Interviewer: What is the target, and where does the binder sit on it?

Designer: It is a GP-PDE domain-containing protein, possibly just one domain of it. The binder, a nanobody, sits on loops bearing aromatic and acidic side chains, flanked by helices. All structures and binding outcomes here are computational estimates, and none has been measured.

Interviewer: The target sequence is: MNRLRMTPQTARIAGHRGYSTAAPENTLAAFRMARDVGGKGVTCETDLALTKDGEMVLIHDKTVDRTTNGRGLVRNMTYSEIAQLDAGSWFDEAFAGERIPRLREALDLAEELDIIYQLELKIYDQNNIIFSKLREMIDELNCSHRLQFSSFDFVQLKAVKEAIPEVPTVGLSHSRLIEPGAVALEANMDAMNLEIQHFASGEAHQLHKDGIAVFLHVPRPELLESLKTYGIDVEAQVVSWARSLLFLPQTRSRKKNHLPTGSIL

The starting nanobody is: QWQLVESGGGLVQAGGSLRLSCTASGFTDPPFQFGWYRQTAGNEREWVAFIVIEGLAYYADSVKGRFTISRDNAKNTVYLQMNSLKPEDTAVYYCATKDDYEPRHKSWGQGTPVTVSS

The predicted pose of the binder on its target:
Amino acid sequence: MNRLRMTPQTARIAGHRGYSTAAPENTLAAFRMARDVGGKGVTCETDLALTKDGEMVLIHDKTVDRTTNGRGLVRNMTYSEIAQLDAGSWFDEAFAGERIPRLREALDLAEELDIIYQLELKIYDQNNIIFSKLREMIDELNCSHRLQFSSFDFVQLKAVKEAIPEVPTVGLSHSRLIEPGAVALEANMDAMNLEIQHFASGEAHQLHKDGIAVFLHVPRPELLESLKTYGIDVEAQVVSWARSLLFLPQTRSRKKNHLPTGSIL
Amino acid sequence: QWQLVESGGGLVQAGGSLRLSCTASGFTDPPFQFGWYRQTAGNEREWVAFIVIEGLAYYADSVKGRFTISRDNAKNTVYLQMNSLKPEDTAVYYCATKDDYEPRHKSWGQGTPVTVSS
Repeated sequence: MNRLRMTPQTARIAGHRGYSTAAPENTLAAFRMARDVGGKGVTCETDLALTKDGEMVLIHDKTVDRTTNGRGLVRNMTYSEIAQLDAGSWFDEAFAGERIPRLREALDLAEELDIIYQLELKIYDQNNIIFSKLREMIDELNCSHRLQFSSFDFVQLKAVKEAIPEVPTVGLSHSRLIEPGAVALEANMDAMNLEIQHFASGEAHQLHKDGIAVFLHVPRPELLESLKTYGIDVEAQVVSWARSLLFLPQTRSRKKNHLPTGSIL
Repeated sequence: QWQLVESGGGLVQAGGSLRLSCTASGFTDPPFQFGWYRQTAGNEREWVAFIVIEGLAYYADSVKGRFTISRDNAKNTVYLQMNSLKPEDTAVYYCATKDDYEPRHKSWGQGTPVTVSS
């Protein structure tokens, strides 16, 4: 049942918004590059948004300003307007002409290339609309094996597990939880995402004991050695600043100020 | 900050070949990504190729099949092998690498001119 239960010997890297250090985040190019590096069955984390006219698209921010040549709130733009935007040039001219993808386009790519998306749900006040659209697309494309749902809203996760029980759910938290197993079981989660600095607290072991899979946010590549030492059943998430989370042996030396202010998210 | 020095440019006849080199310094480990760009007078800089640390290479359509990017991580050096050169390949060629934590920021070399005569 829980497709996310893995052993430490099978730990894998997830591409945060795709291979977002080498290609513009949340584009088909970034997903293709994550597949090129990560191999068959690579997980790409991505972010769901809804256009004014109800099209499901992939973008992290509420606005288009940071990652396109446009301005404005996604929810105030039709898909026709979204489709005109260049989502690549902000990153590098090599990607000029990349677009904000529809979820459907990303799922077509996943079928072609053997990609799995961890789709972050971040529209918390439109569950009926979002779940209905996801249900319909999954039924049409027969693509539940290509999806995981994640959210910071555990009430939403409980609700989506009830509506679409065949898709695994992943709880996201920046906070260290006092009783994470109880939280996960109450929301019927399949996995929780932990910050690796909580790793030494035994939280991952407690979740594993309760049958809950663990993802880890690993901000720096040298911290991957902790996974080998602890033997935890994890699938590591790619930190947007440190793509060496693809389990390559290289580390990068930098000046002492290599950690930017503003940190993490 | 990466410091980048290009070499290998020059004058060549159409159909000929050149090999550009770019050596990066400032860090002990190799750059995560190298790119080659080119610029003609009066025009914007144009992407040519890039290569990621894992060895995968990507090319602009105008150079596919003729140019090959490669890297030597032990020497912190990227190469651009340019074959079957055409007069429209005439440009100043620039090497670039991206910041590890802000990949939108590039460090650039000084450029190496390439002239392809008819």

Numbering runs sequentially along each chain, with no antibody scheme. What does the starting interface look like?

Designer: The binder's CDR2 loop meets target Y19, M33, D36, V37 and F95. Its CDR3 covers target T21 and W90 to D92, while its framework residues Y37 and W47 reach target D92 to A94.

Interviewer: Each step mutates the current lead, the best binder so far. What does D29E/F32L/Y58F do?

Designer: Binder D29 and F32, in CDR1, have no stable partners, while Y58 rests on target M33 and hydrogen-bonds to target D36. The step is predicted to weaken binding. L32 reaches target S240 and E29 stays free. F58 keeps the M33 contact but lacks the hydroxyl for the hydrogen bond, a plausible cost.

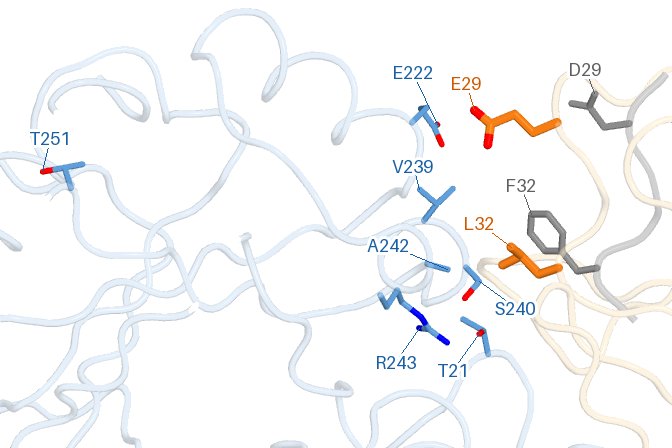
F32L and D29E near target T21, E222 and S240, with old side chains gray, new ones orange and target residues blue. Only one of the repeated predictions is pictured each time, with dashes for its possible hydrogen bonds; a bond that most other predictions lack is treated as absent in the text.

Interviewer: What about P31E/V52L/Y58F?

Designer: Binder P31 makes no lasting contact, V52 grazes target A22, and Y58 holds target M33 and D36. Predicted affinity falls sharply. No reliable binding pose emerges, so I can only suspect that a bulkier residue 52 or an altered CDR1 compounds the missing hydroxyl.

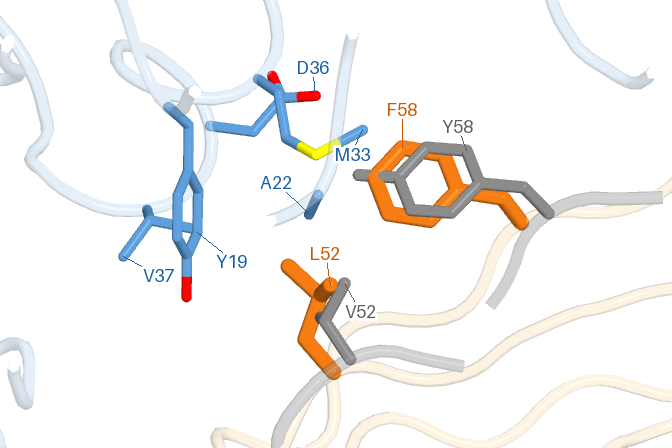
V52L and Y58F with target Y19, A22, M33 and D36.

Interviewer: And Q33D/K98L/R104L?

Designer: Binder Q33 brushes target T21 and A22. In CDR3, K98 lies against target F91 and forms a salt bridge with D92, while R104 leans on target W90. This variant is far inferior by the score and cannot be placed with confidence. Removing two positive charges and adding a negative one probably suits this acidic loop poorly.

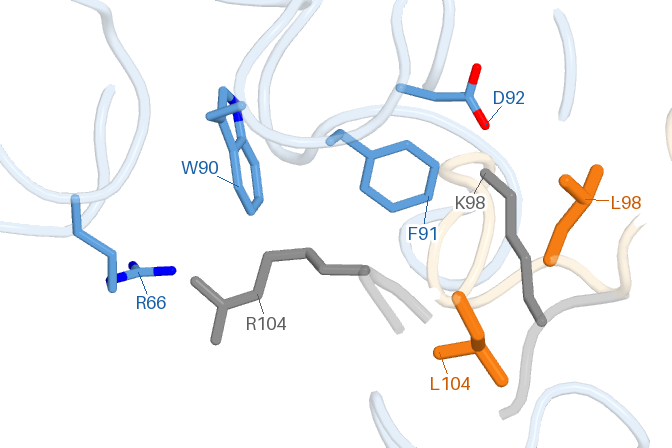
R104L and K98L, overlaid on the earlier design's pose, with target W90, F91 and D92.

Interviewer: How does E54D/L56G/Y58V fare?

Designer: All three are in CDR2. E54 hydrogen-bonds to target Y19 and touches V37, L56 meets target D36, and Y58 spans target M33 and D36. The step is predicted to be very harmful, leaving no dependable pose. Every side chain gets shorter, so the loop may no longer reach its partners.

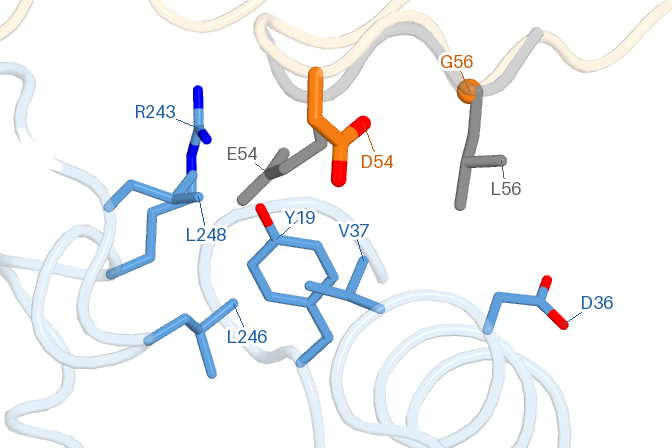
E54D and L56G, overlaid on the earlier design's pose, with target Y19, D36 and V37.

Interviewer: What happens with D99W/D100F?

Designer: Neither CDR3 aspartate has a steady partner. Predicted affinity is about unchanged, so the start remains the current lead. W99 stays free, but F100 contacts target T21, P219 to P221 and S240, and binder F32 gains target T21 and A22. The contacts don't explain why this extra packing brings no benefit.

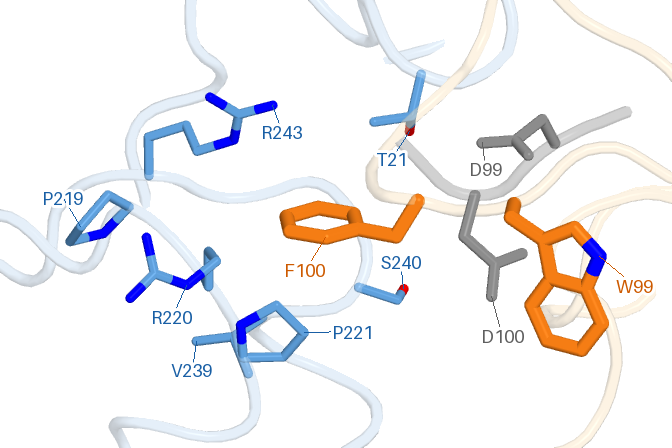
D100F and D99W with target T21, P219, R220, P221 and S240.

Interviewer: And F50W/D100E?

Designer: Binder F50, in CDR2, sits against target M33 and F95, while D100 is unengaged. The pair is predicted to weaken binding greatly. W50 keeps target F95 but trades M33 for D92, and E100 only skims target T21 and R243. Despite added contacts from binder F32 and K98, the larger ring may fit this hydrophobic patch badly, though E100 could share the blame.

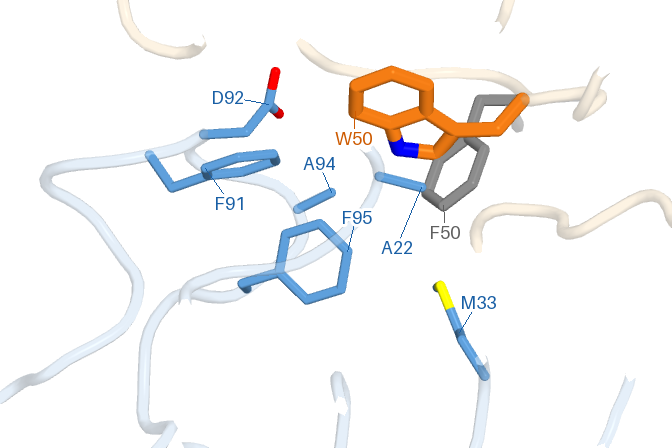
F50W with target M33, D92 and F95.

Interviewer: What comes of D29F/F32P/I53E?

Designer: None of these binder residues, two in CDR1 and one in CDR2, holds the target steadily. The step is predicted to be harmless but no real gain, and is not kept. The pose shifts, with F29 on target P221, P32 on target T21 and E53 just reaching target Y19. Those contacts may merely offset the cost of rearranging.

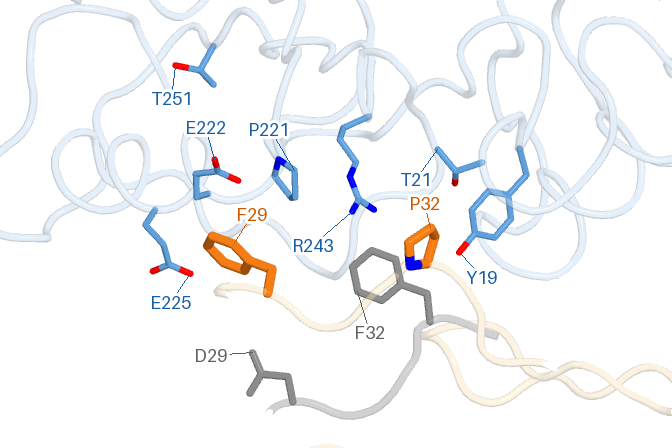
F32P and D29F with target Y19, T21 and P221.

Interviewer: How about D29Y/F32V/Y101W?

Designer: Like D29 and F32, Y101 in the binder's CDR3 lacks a regular partner. Predicted affinity rises, and this becomes the current lead. In a shifted pose, V32 meets target Y19 and W101 lies against target R220, while Y29 has no settled contact. Better seating of the loops could explain it, but no mutation can be credited alone.

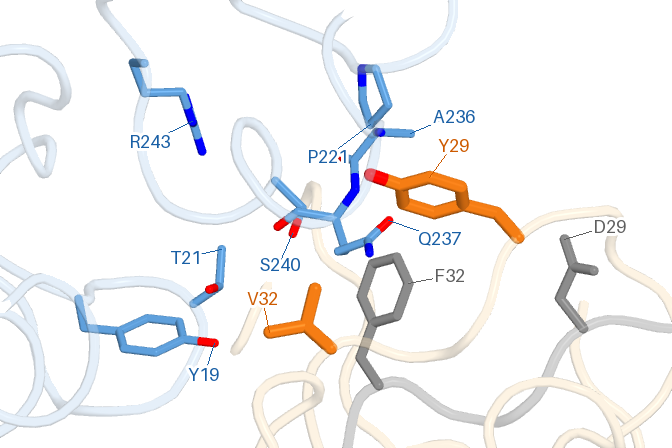
F32V and D29Y with target Y19, T21, P221 and S240.

Interviewer: From that design, what does V52M/E54M do?

Designer: Binder V52 now rests on target Y19, and E54 hydrogen-bonds to target Y19 and W241 while touching V37. The result is far inferior by the score, with no trustworthy pose. Methionine cannot reproduce glutamate's hydrogen bonds, and it may be too long for position 52.

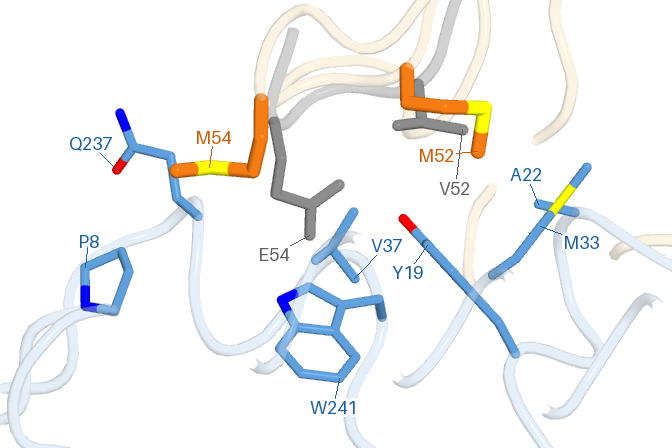
E54M and V52M with target Y19, V37 and W241.

Interviewer: And V52W/E54Q/K98G?

Designer: That changes the same two neighbors of target Y19, plus the lysine paired with target D92. Predicted affinity drops steeply, and the binder's placement is uncertain. Glycine cannot form the salt bridge, tryptophan may crowd the site, and glutamine changes the hydrogen-bonding pattern. Any of these could matter.

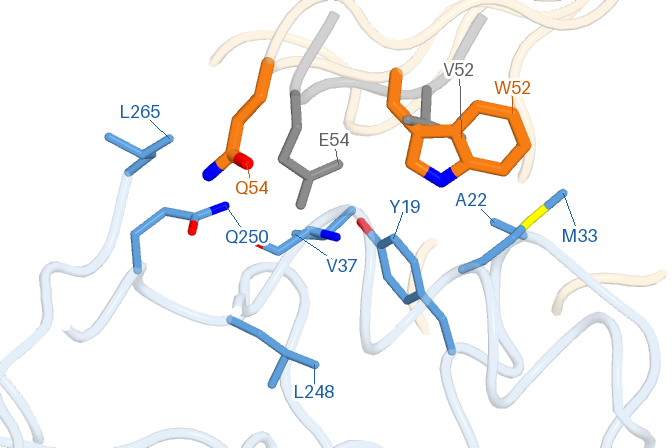
E54Q and V52W with target Y19, A22, M33 and V37.

Interviewer: What about E54Y/Y58R/W101R?

Designer: Binder E54 bonds to target Y19 and W241, Y58 to target D36, and W101 covers target R220. This set is predicted to be strongly harmful. Y54 bonds instead to the backbone of target Q237 and V238, R58 moves to target F95, and R101 hardly reaches target E222. Binder K98 also loses its salt bridge and P103 its contact with target F91, suggesting that the disturbance spreads across the interface.

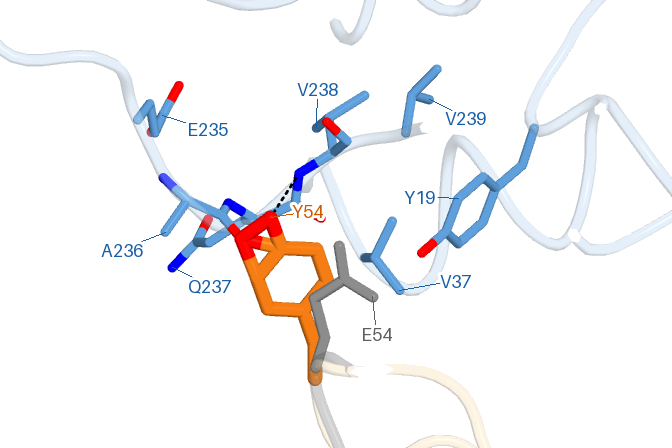
E54Y with target Y19, V37, Q237 and V238.

Interviewer: How does L56V/K98R compare?

Designer: Binder L56 touches target D36 and V37, and K98 engages target F91 and D92. The variant is superior by the score and takes over as the current lead. V56 keeps both neighbors. R98 retains the salt bridge and adds a hydrogen bond to the backbone of target F91, while binder P103 picks up target T21. Arginine's additional hydrogen-bond donors may help, though valine's share is unknown.

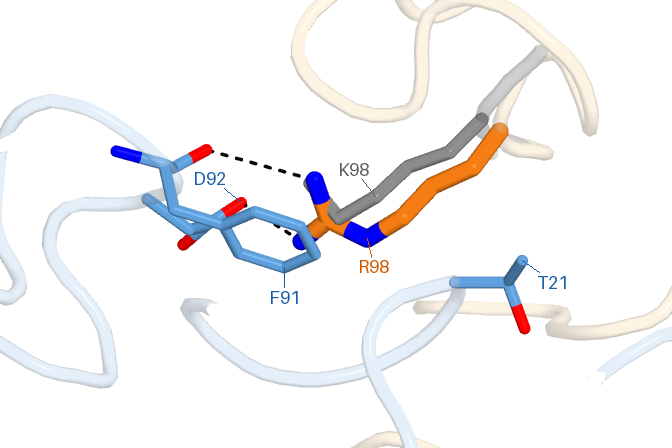
K98R with target T21, F91 and D92.

Interviewer: What follows from Y29F/I53E/R98K?

Designer: In the current lead, Y29 contacts target P221, E222 and A236, I53 meets target Q237, and R98 holds target F91 and D92. The step is predicted to weaken binding substantially. F29 keeps only target E222, and E53 moves to target S240. K98 preserves arginine's contacts, and binder K106 gains a salt bridge to target E93. Lost packing at 29 or the new charge at 53 may be responsible.

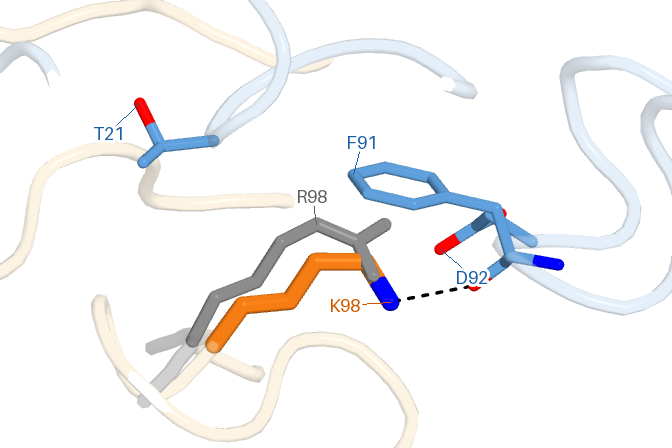
R98K with target T21, F91 and D92.

Interviewer: And V56R/R98K/D100E?

Designer: Binder V56 lies on target D36 and V37, R98 holds the same loop, and D100 grazes target T21 and R243. Predicted affinity falls a long way. Yet R56 forms a salt bridge with target D36, K98 keeps arginine's contacts, and binder K106 again pairs with target E93. E100 brushes target S240. Perhaps the new charge pairs cannot repay the packing lost between residue 56 and target V37, and between binder P103 and target T21.

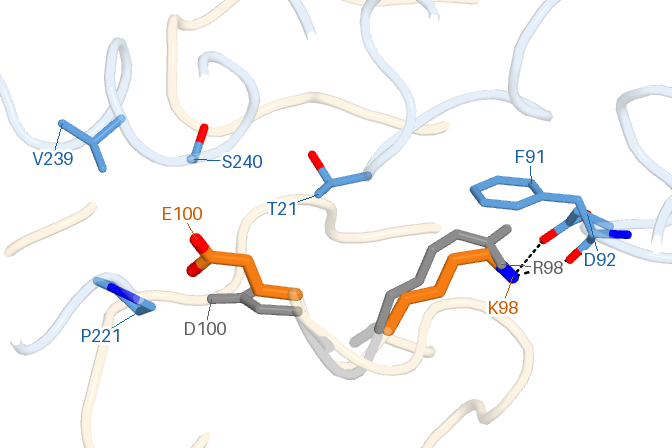
R98K and D100E with target T21, F91, D92 and S240.

Interviewer: What does E54M/R98K/R104W give?

Designer: Beforehand, E54 bonds to target Y19 and W241, R98 to target F91 and D92, and R104 touches target W90. The combination is predicted to be very harmful. M54 contacts target V37 and Q237 without either hydrogen bond, K98 keeps the salt bridge but lacks the backbone bond, and W104 covers target W90 and F91. Losing glutamate is a likely cause, consistent with the other replacements at 54.

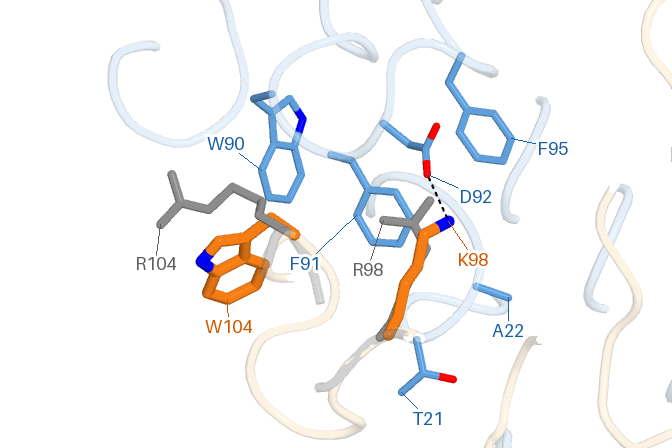
R98K and R104W with target W90, F91 and D92.

Interviewer: How about D100P/W101Y/R104S?

Designer: In CDR3, D100 skims target T21 and R243, W101 lies along target P219 to P221, and R104 meets target W90. The step is predicted to strengthen binding and is carried forward. P100 lightly touches target T21, Y101 keeps target R220, and S104 contacts target W90 and F91. Binder W47 regains a backbone hydrogen bond with target E93, although R98 loses its bond to the target F91 backbone. Proline may stiffen the loop favorably, but the contacts alone don't settle the cause.

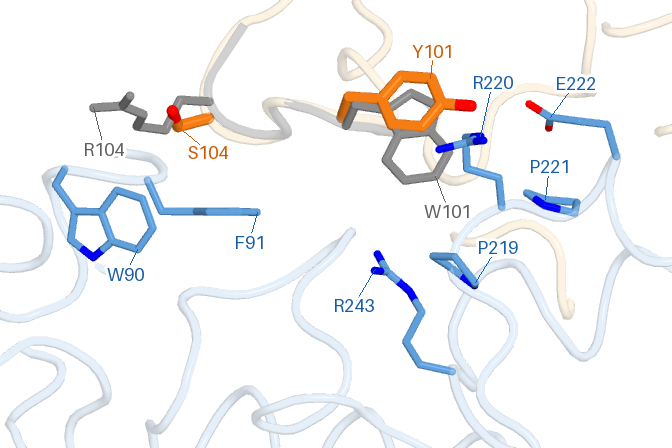
W101Y and R104S with target W90, F91 and R220.

Interviewer: Which design ranks highest overall?

Designer: The one from that step, which is far superior to the start by the score and has a confidently predicted interface. It carries D29Y/F32V/L56V/K98R/D100P/R104S, with position 101 back at tyrosine. Its sequence is: QWQLVESGGGLVQAGGSLRLSCTASGFTYPPVQFGWYRQTAGNEREWVAFIVIEGVAYYADSVKGRFTISRDNAKNTVYLQMNSLKPEDTAVYYCATRDPYEPSHKSWGQGTPVTVSS

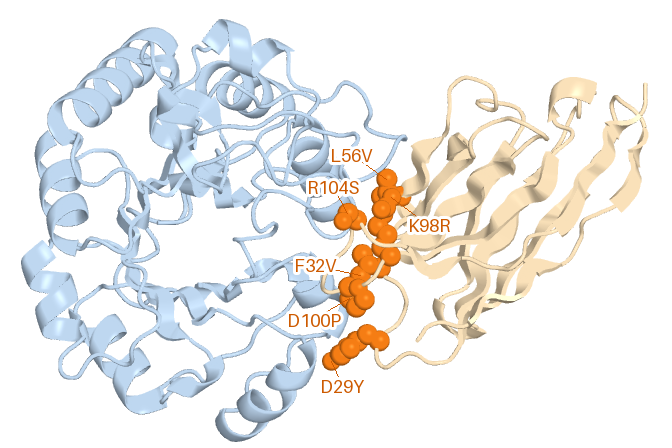
The whole final complex, with the target pale blue, the binder pale orange and side chains that differ from the start as orange spheres.

Interviewer: So what does this target want from a binder?

Designer: Mutations come in groups here, so single-position preferences are inferences. The predictions favor positive charge facing target D92, from binder R98 and K106, supported by framework Y37 and W47. Binder P103 and S104 cover the neighboring aromatic rings.

In the binder's CDR2, they favor phenylalanine at 50 against target M33 and F95, glutamate at 54 bonding to target Y19 and W241, and tyrosine at 58 bonding to target D36. Compact valines suit binder positions 32, 52 and 56. Tyrosines at 29 and 101 cover target R220 to E222, and proline is accommodated at binder position 100.

The predictions disfavor every variant that replaces binder F50, E54 or Y58, enlarges V52, or removes the charge at 98. Extra packing or salt bridges elsewhere do not reliably raise predicted affinity, so the favored designs keep those central interactions and adjust the loops around them.